# Side-chain swaps in a minibinder against a DinB family protein

A valine sits just beyond a run of glutamates on a helix of the target, a DinB family protein from Radiobacillus. An 87-residue minibinder is modelled against this greasy spot and its polar surroundings. Every structure and binding change here is computed from predicted interfaces, and none is measured.

Target sequence: MISSLEIYKKQRMYSWNKEGWFVPLSLSLEGLGATDAAWKPPQGGNTIWQMVNHMNYWNERILLGLNGKSYVSNLPNEDTFGDPGHAEDTSGWSDTLKRTHRIANEIEKMLDELTEEELQVLPVYKDLSEWMMHDAYHTGQIVLLRKLQGSWPMKRG

Starting binder: SSDEDDRTLRAAAQAAIANPDDFELAFQFARAIRRILSSPDPTDAQREAVSDYVRQFVQAVEQFEADSGGSDGSASGFSFFRNQRPQ

Predicted structure:
Amino acid sequence: MISSLEIYKKQRMYSWNKEGWFVPLSLSLEGLGATDAAWKPPQGGNTIWQMVNHMNYWNERILLGLNGKSYVSNLPNEDTFGDPGHAEDTSGWSDTLKRTHRIANEIEKMLDELTEEELQVLPVYKDLSEWMMHDAYHTGQIVLLRKLQGSWPMKRG
Amino acid sequence: SSDEDDRTLRAAAQAAIANPDDFELAFQFARAIRRILSSPDPTDAQREAVSDYVRQFVQAVEQFEADSGGSDGSASGFSFFRNQRPQ
Repeated sequence: MISSLEIYKKQRMYSWNKEGWFVPLSLSLEGLGATDAAWKPPQGGNTIWQMVNHMNYWNERILLGLNGKSYVSNLPNEDTFGDPGHAEDTSGWSDTLKRTHRIANEIEKMLDELTEEELQVLPVYKDLSEWMMHDAYHTGQIVLLRKLQGSWPMKRG
Repeated sequence: SSDEDDRTLRAAAQAAIANPDDFELAFQFARAIRRILSSPDPTDAQREAVSDYVRQFVQAVEQFEADSGGSDGSASGFSFFRNQRPQ
């Protein structure tokens, strides 16, 4: 019988760095520089940089919950997107991506260390099934924006 | 000690089961489980006790949520995402 923990480990893998039915988050950001991350869609909406800020915020809350800590948000959802970014701020974009990679690695480590029994009693357990879809949802938005702005590779391997 | 870990597990489990909406008690219960299961050689009795307490806790949470009218966004602070949807 496959446990919830085993299922969540697989779903995390396919949402973060393994391509299955769709492009995972890490590959959706590959080769993207600050200029394109800060690109403002013509009809409005969030930049890719803002989408990454938003995912970093919520993924860190999940990581806190997996670590047995309070994970209740102290921001309204709209504030979790943060600054739209700046086209010439290469170091700021690099720092944002470093945070994305750090959080992803720490989540993977926690899921590897937890037992099913421990996971089932953590308050965050009730949030995990919805959380698993959140990164994939925004990854789809990122890929679409990259296609619209011309930064998505014509060939994908 | 193993006896102390067993007593801590029992106390944490009973408190969490009695108060299924209290996040801090759930965290204490999770830590007590980790202490038992991460030891080099948990006994079969310890594993069975953990399994039994977890089952009781899950049932208590389910009953609390049923009694609270479900997760309609106005009633529950237990699940963060149910009261505020990330977009």

The binder's second and third helices lie around the target's Val121, and its tail loop reaches toward the target's Trp58. Each variant is built on, and compared with, the best design so far, called the reference.

## p.Ala30Met and p.Gln84Thr

Would you keep this variant or drop it? Drop it; predicted binding suffers badly. In the reference, Ala30 on helix 2 nestles against target Leu122, and tail residue Gln84 hydrogen-bonds to the backbone of target Leu75. The variant cannot be placed reliably. Methionine may crowd the helix, or threonine may be too short.

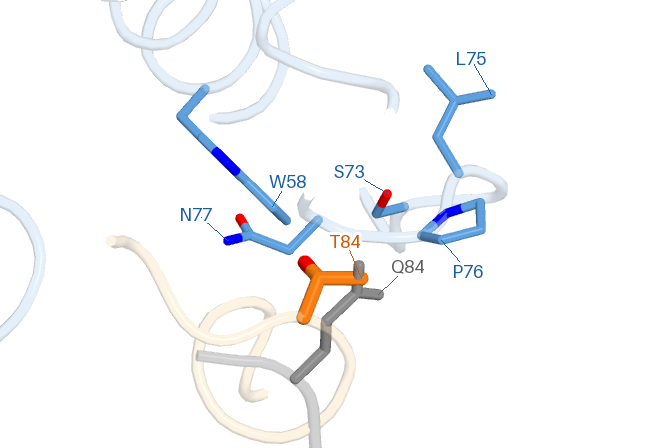
The p.Gln84Thr swap near target Leu75 and Asn77, with the old side chain gray, the new one orange and target residues blue. Throughout, dashed lines are the polar contacts of just the one model drawn; a bond that most other predictions lack is treated as absent in the text.

## p.Gln84Arg and p.Pro86Arg

Are these tail arginines a good idea or a bad one? Neither, really; modelled binding holds steady. Gln84's bond to target Leu75 goes, as does Pro86's packing on target Trp58 and His134. Neither arginine finds a lasting partner, the binder shifts, and its Phe81 leaves target Trp131. These tail contacts appear dispensable.

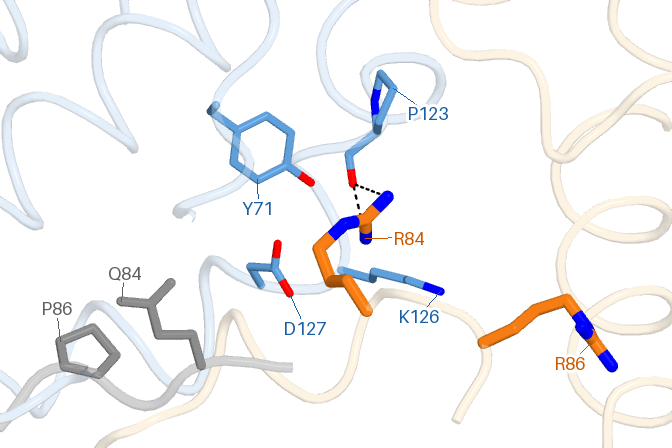
The p.Gln84Arg and p.Pro86Arg swaps, with target Tyr71, Pro123, Lys126 and Asp127, and the old binder overlaid on the new pose.

## p.Phe23Gln and p.Glu48Ala

Does this variant lose or gain affinity? It gains predicted affinity and becomes the reference. On helix 2, Phe23 touches target Tyr71 and Pro123, while glutamine keeps only Pro123. Position 48 on helix 3 has no steady partner either way. The contacts don't explain the gain, though shedding a negative charge may help near an acidic patch.

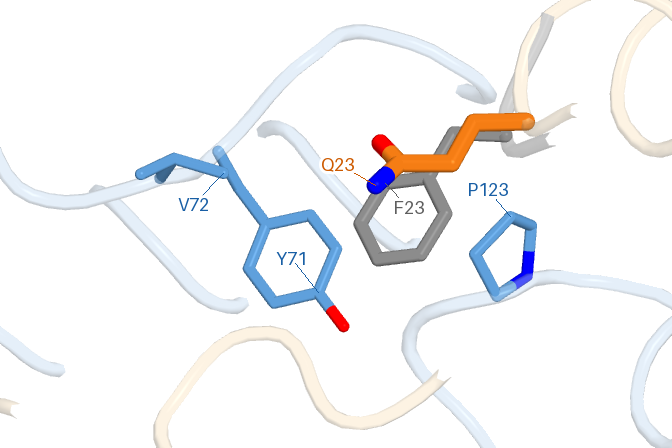
The p.Phe23Gln swap beside target Tyr71, Val72 and Pro123.

## p.Leu37Gln and p.Phe81Lys

What is the predicted effect on binding? Neutral, so the reference stays. Leu37 on helix 2 rests against target Thr115 and Glu117; glutamine hydrogen-bonds to both and still packs on Thr115. That may be an even trade at a polar edge. In the tail, Phe81 only grazes target Asp127, and lysine holds nothing.

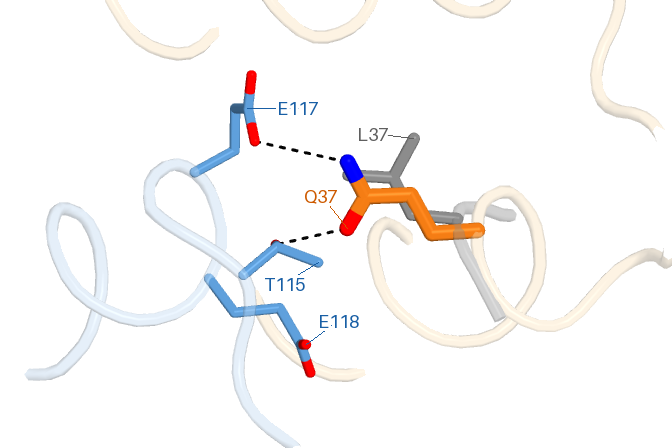
The p.Leu37Gln swap beside target Thr115, Glu117 and Glu118.

## p.Phe27Glu and p.Gln87Gly

Is this variant one to keep? No; computed binding falls sharply. Phe27 on helix 2 covers target Gly68, Lys69, Ser70 and Pro123, but glutamate retains only Gly68 and Pro123. Glycine gives up the tail tip's faint contacts. The binder moves, breaking its Glu65 salt bridge to target Lys126. Charge against glycine and proline is a plausible cost, since neither offers a countercharge.

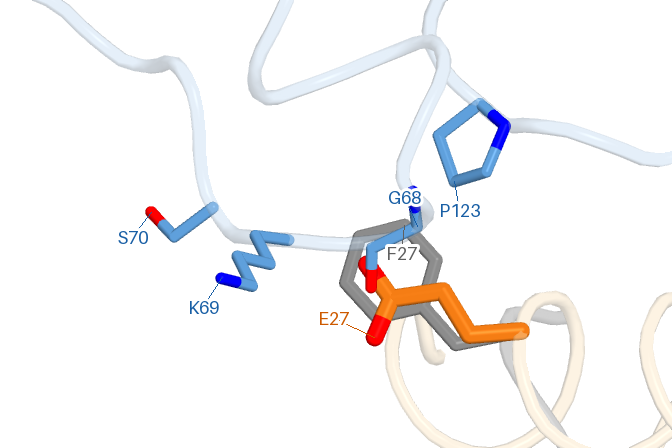
The p.Phe27Glu swap beside target Gly68, Lys69, Ser70 and Pro123.

## p.Ile33Val and p.Val61Pro

Good idea or bad idea for binding? Bad idea; predicted affinity drops steeply. Ile33 on helix 2 spans target Glu117, Glu118 and Val121. The shorter valine misses Val121, which binder Ala30 now touches, and the binder's Glu65 bridge disappears. Position 61 has no steady target contact, but proline lacks a backbone amide hydrogen and may distort helix 3. Either swap could be responsible.

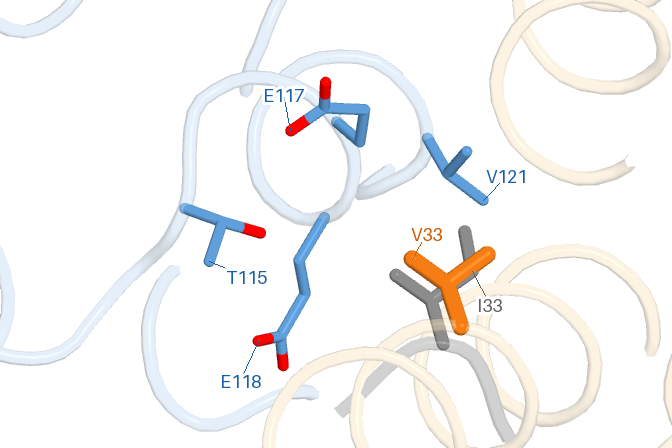
The p.Ile33Val swap beside target Glu117, Glu118 and Val121.

## p.Phe57Glu and p.Val61Tyr

Is affinity lost or gained relative to the reference? Much is lost in the model, which finds no dependable pose. Phe57 on helix 3 normally leans on target Val121, so glutamate would put a charge against hydrocarbon, close to the target's own acids. Val61 has no target partner to lose, though a bulky tyrosine there could disturb the binder itself.

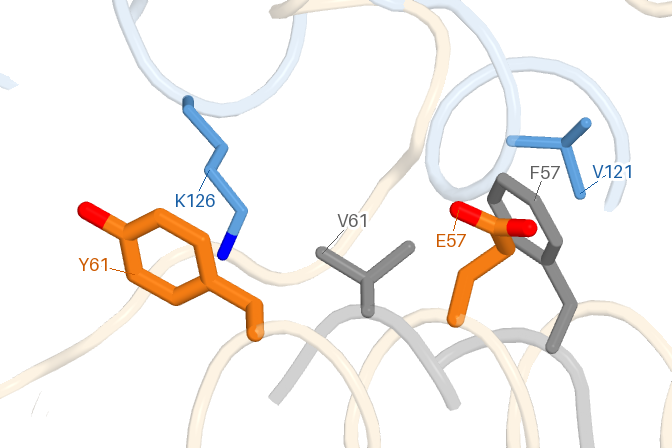
The p.Phe57Glu and p.Val61Tyr swaps near target Val121 and Lys126, with the variant overlaid on the earlier pose.

## p.Phe27Trp and p.Phe80Ile

What does this pair do to predicted binding? Nothing. Tryptophan keeps target Gly68 and hydrogen-bonds to the backbone there and at Asn67, but releases Lys69, Ser70 and Pro123. In the tail, Phe80 merely brushes target Asp127, whereas isoleucine packs on Trp58, Ile62, Tyr71 and Asp127. The tail also gains hydrogen bonds. Gains and losses may cancel, and the reference stands.

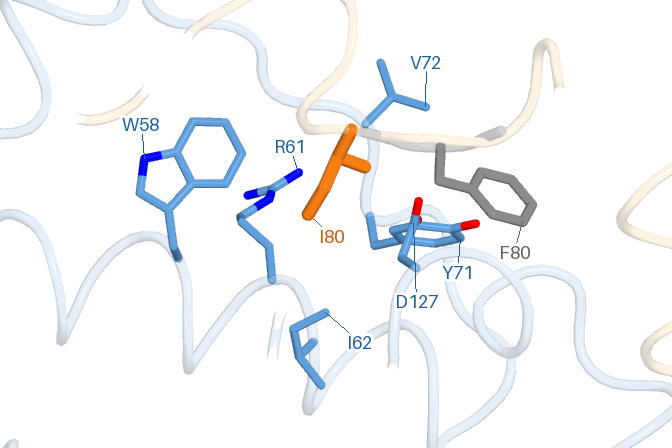
The p.Phe80Ile swap near target Trp58, Ile62, Tyr71 and Asp127, with the old binder overlaid on the new pose.

## p.Gln23Val and p.Ile33Glu

Keep these swaps or drop them? Drop them; modelled binding is far weaker. No trustworthy arrangement emerges to show whether valine retains Gln23's contact with target Pro123. The likelier problem is binder position 33, where glutamate would face target Glu117 and Glu118, inviting repulsion while removing Val121's nonpolar partner.

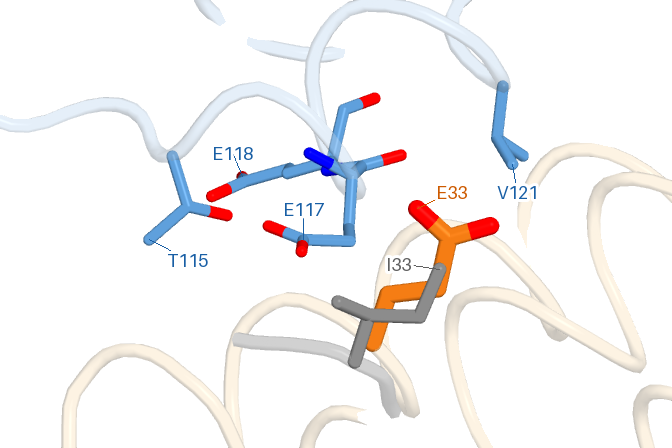
The p.Ile33Glu swap near target Glu117, Glu118 and Val121, with the variant overlaid on the earlier pose.

## p.Ile33Asn and p.Phe57Met

Is this pair a good idea? No; expected affinity plunges, and the binder's placement becomes uncertain. Both original side chains press on target Val121. Asparagine is uncharged but still polar, and methionine is greasy but lacks a rigid, flat ring. Together they probably loosen the enclosure around that valine.

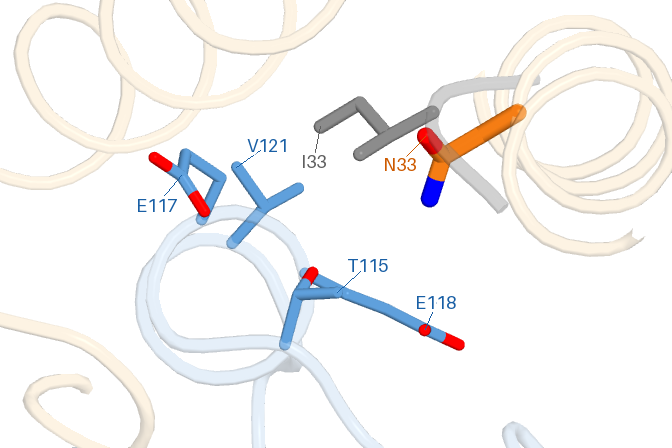
The p.Ile33Asn swap near target Glu117, Glu118 and Val121, with the variant overlaid on the earlier pose.

## p.Phe27Tyr and p.Ile33Tyr

Do these tyrosines lose or gain affinity? They lose heavily in the prediction, leaving no convincing pose. Binder position 27, facing target Gly68 and Pro123, has already tolerated tryptophan, so bulk there seems the lesser concern. A tyrosine in place of Ile33 may not fit between the binder's helix and target Val121.

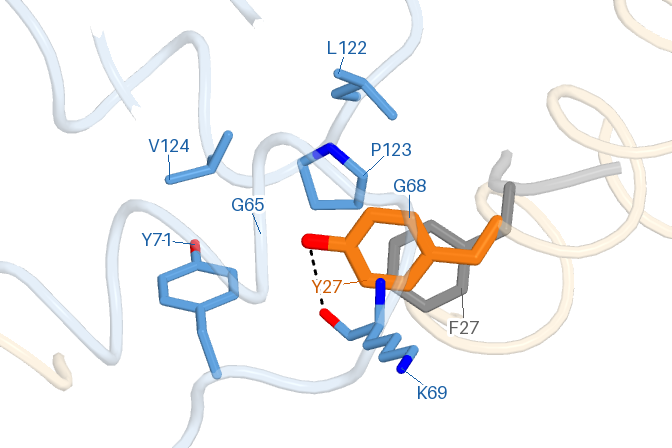
The p.Phe27Tyr swap near target Gly68, Lys69, Tyr71 and Pro123.

## p.Ala30Tyr and p.Val54Asp

What is the computed effect? Negative, and strongly so. The binder no longer docks with any certainty. Tyrosine, like methionine earlier, may overfill Ala30's space beside target Leu122. Val54 on helix 3 packs against target Glu117, Gln120 and Val121, where aspartate would both remove nonpolar surface and bring like charges together.

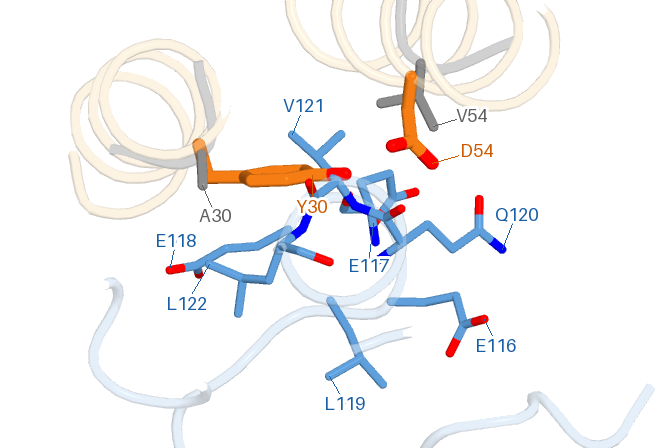
The p.Ala30Tyr and p.Val54Asp swaps near target Glu117, Gln120, Val121 and Leu122, with the variant overlaid on the earlier pose.

## p.Phe27Leu and p.Ser38Lys

Would you keep this variant? Keep it; predicted binding improves, making it the reference. Leucine lets go of target Lys69 and Ser70 but holds Gly68 and Pro123. Glutamate made those same contacts, which suggests that being uncharged matters. At the end of helix 2, Ser38 has no steady partner, whereas lysine reaches the backbone of target Glu113 with a hydrogen bond. Its charge should also suit this acidic stretch, though the swaps' shares cannot be separated.

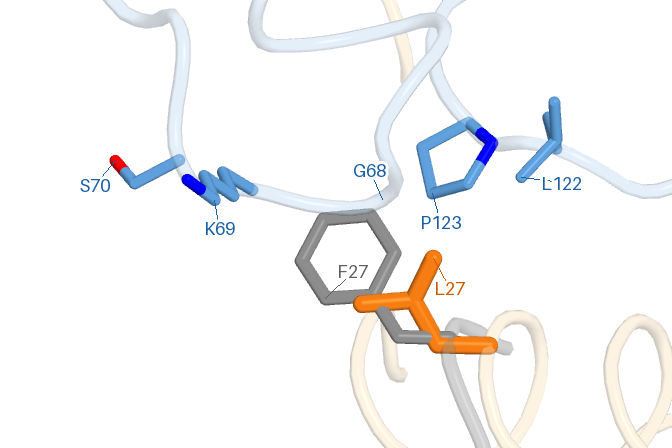
The p.Phe27Leu swap beside target Gly68, Leu122 and Pro123.

## p.Val54Tyr and p.Glu65Asp

Good or bad for binding? Bad; modelled affinity falls a long way, and the pose is unresolved. Binder Glu65 on helix 3 only skims target Lys126 in this reference, so shortening it seems minor. Tyrosine more plausibly overcrowds Val54's place against target Glu117, Gln120 and Val121. With the aspartate result, this suggests a need for something compact and nonpolar.

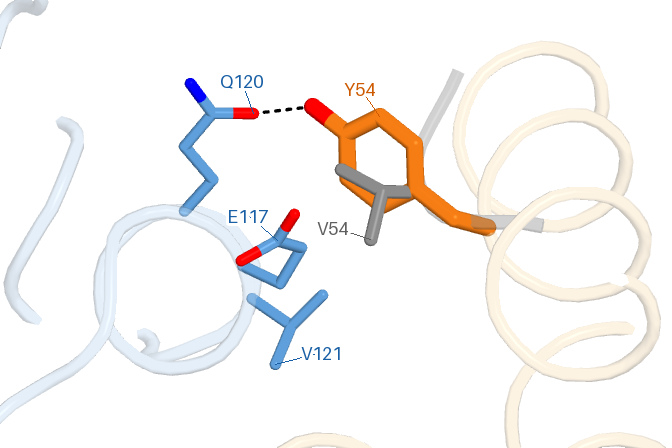
The p.Val54Tyr swap beside target Glu117, Gln120 and Val121.

## p.Phe29Leu and p.Gln84Arg

Does this variant gain or lose against the reference? Neither, by prediction, and it is set aside. On helix 2, leucine preserves Phe29's contact with target Val121, so a ring appears optional. Binder Gln84 now lies against target Asn77; arginine again finds no lasting partner, and the binder shifts at no evident cost.

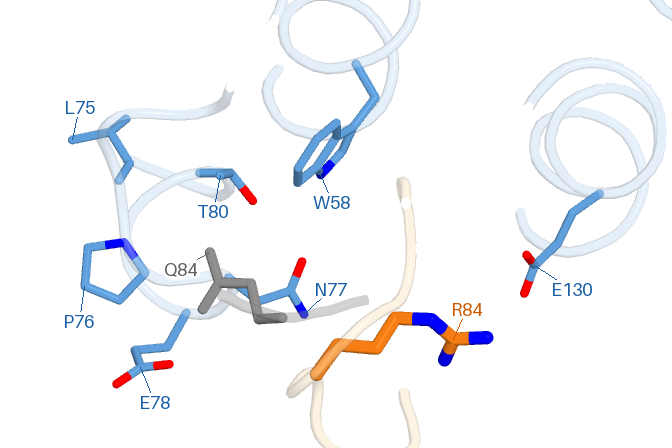
The p.Gln84Arg swap near target Trp58, Asn77 and Glu78.

## p.Phe78Val and p.Gln87Asn

How would you sum up the predicted effect? Neutral, leaving the reference unchanged. In the tail, Phe78 touches target Pro123 and Lys126, while valine meets Tyr71 in a shifted pose. Asparagine loses Gln87's slight contact with the target's Phe81. The tail seems able to settle in several comparable ways.

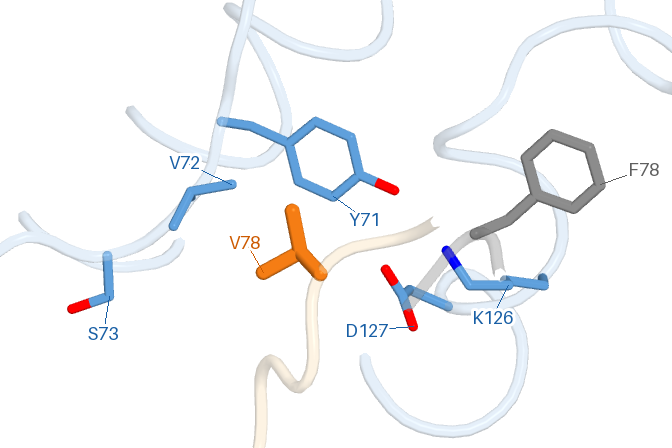
The p.Phe78Val swap near target Tyr71, Lys126 and Asp127, with the old binder overlaid on the new pose.

## p.Val58Arg and p.Ala75Ser

Should this variant be kept or dropped? Kept; computed binding improves, and it takes over as the reference. Binder Val58 on helix 3 scarcely reaches target Gln120. Arginine hydrogen-bonds to that residue's backbone and lies along both Gln120 and Tyr125. Loop position 75 has no steady contact before or after, so arginine's reach is the likelier explanation.

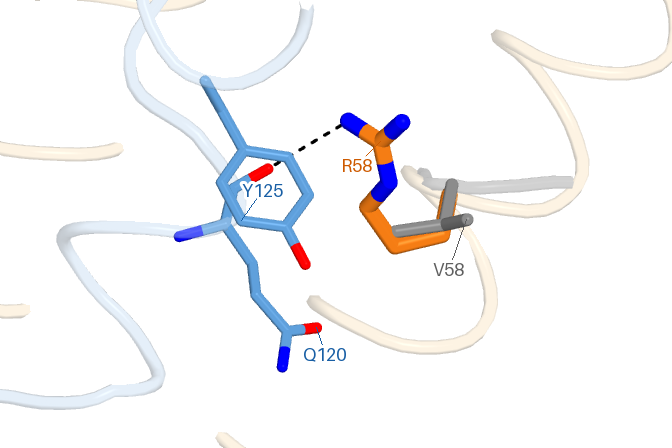
The p.Val58Arg swap beside target Gln120 and Tyr125.

## p.Gln23Phe and p.Val50His

Is this a good idea for binding? No; predicted affinity drops greatly, and the reference stays. Phenylalanine regains target Tyr71 alongside Pro123, and histidine on helix 3 touches target Glu117 as Val50 does. However, binder Leu37 loses Glu117, and Lys38 loses its bond to Glu113. Histidine may push that end of the interface apart, although undoing the earlier swap at position 23 could contribute.

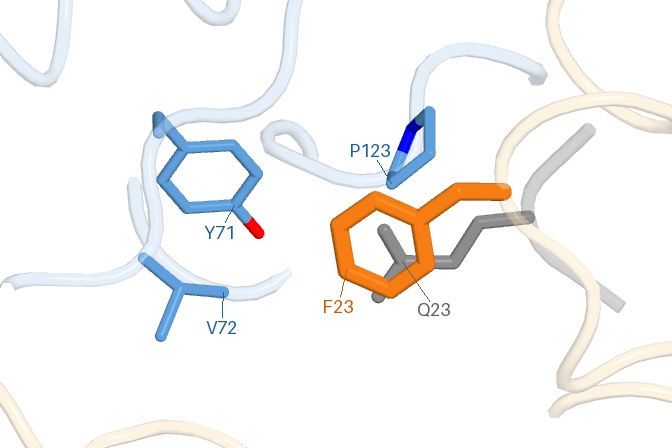
The p.Gln23Phe swap beside target Tyr71, Val72 and Pro123.

## What this target wants

The best design carries p.Phe23Gln, p.Phe27Leu, p.Ser38Lys, p.Glu48Ala, p.Val58Arg and p.Ala75Ser. It is predicted to bind far better than the starting binder, with a confidently modelled interface.

Final binder: SSDEDDRTLRAAAQAAIANPDDQELALQFARAIRRILKSPDPTDAQRAAVSDYVRQFRQAVEQFEADSGGSDGSSSGFSFFRNQRPQ

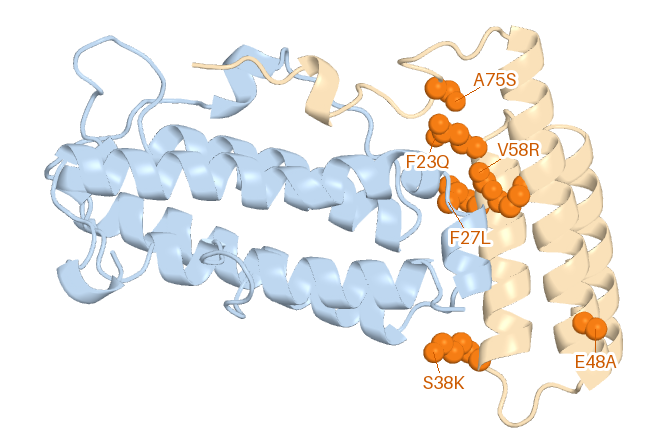
The whole final complex, with the target pale blue, the binder pale orange and side chains that differ from the start as orange spheres.

The predictions favor a fitted nonpolar cluster around target Val121, made of binder Ile33, Val54 and Phe57, plus phenylalanine or leucine at 29. They also favor leaving Ala30 and Val50 small. Because swaps come in pairs, each positional preference is an inference.

Near target Pro123, the favored binder residues are Gln23, Ala26 and Leu27. Around the acidic helix, the predictions favor long, positive side chains: Arg34 forms a salt bridge with target Glu118, while Lys38 and Arg58 reach the target's backbone at Glu113 and Gln120. Binder position 37 accepts leucine or glutamine. The tail ends up with Phe80 against target Trp58 and Ile62, and Phe81 against Trp131, but tolerates many changes.

The predictions argue against acids at binder positions 27, 33, 54 and 57, bulky replacements at 30, 33 and 54, proline within helix 3, and thinning the nonpolar cover over target Val121.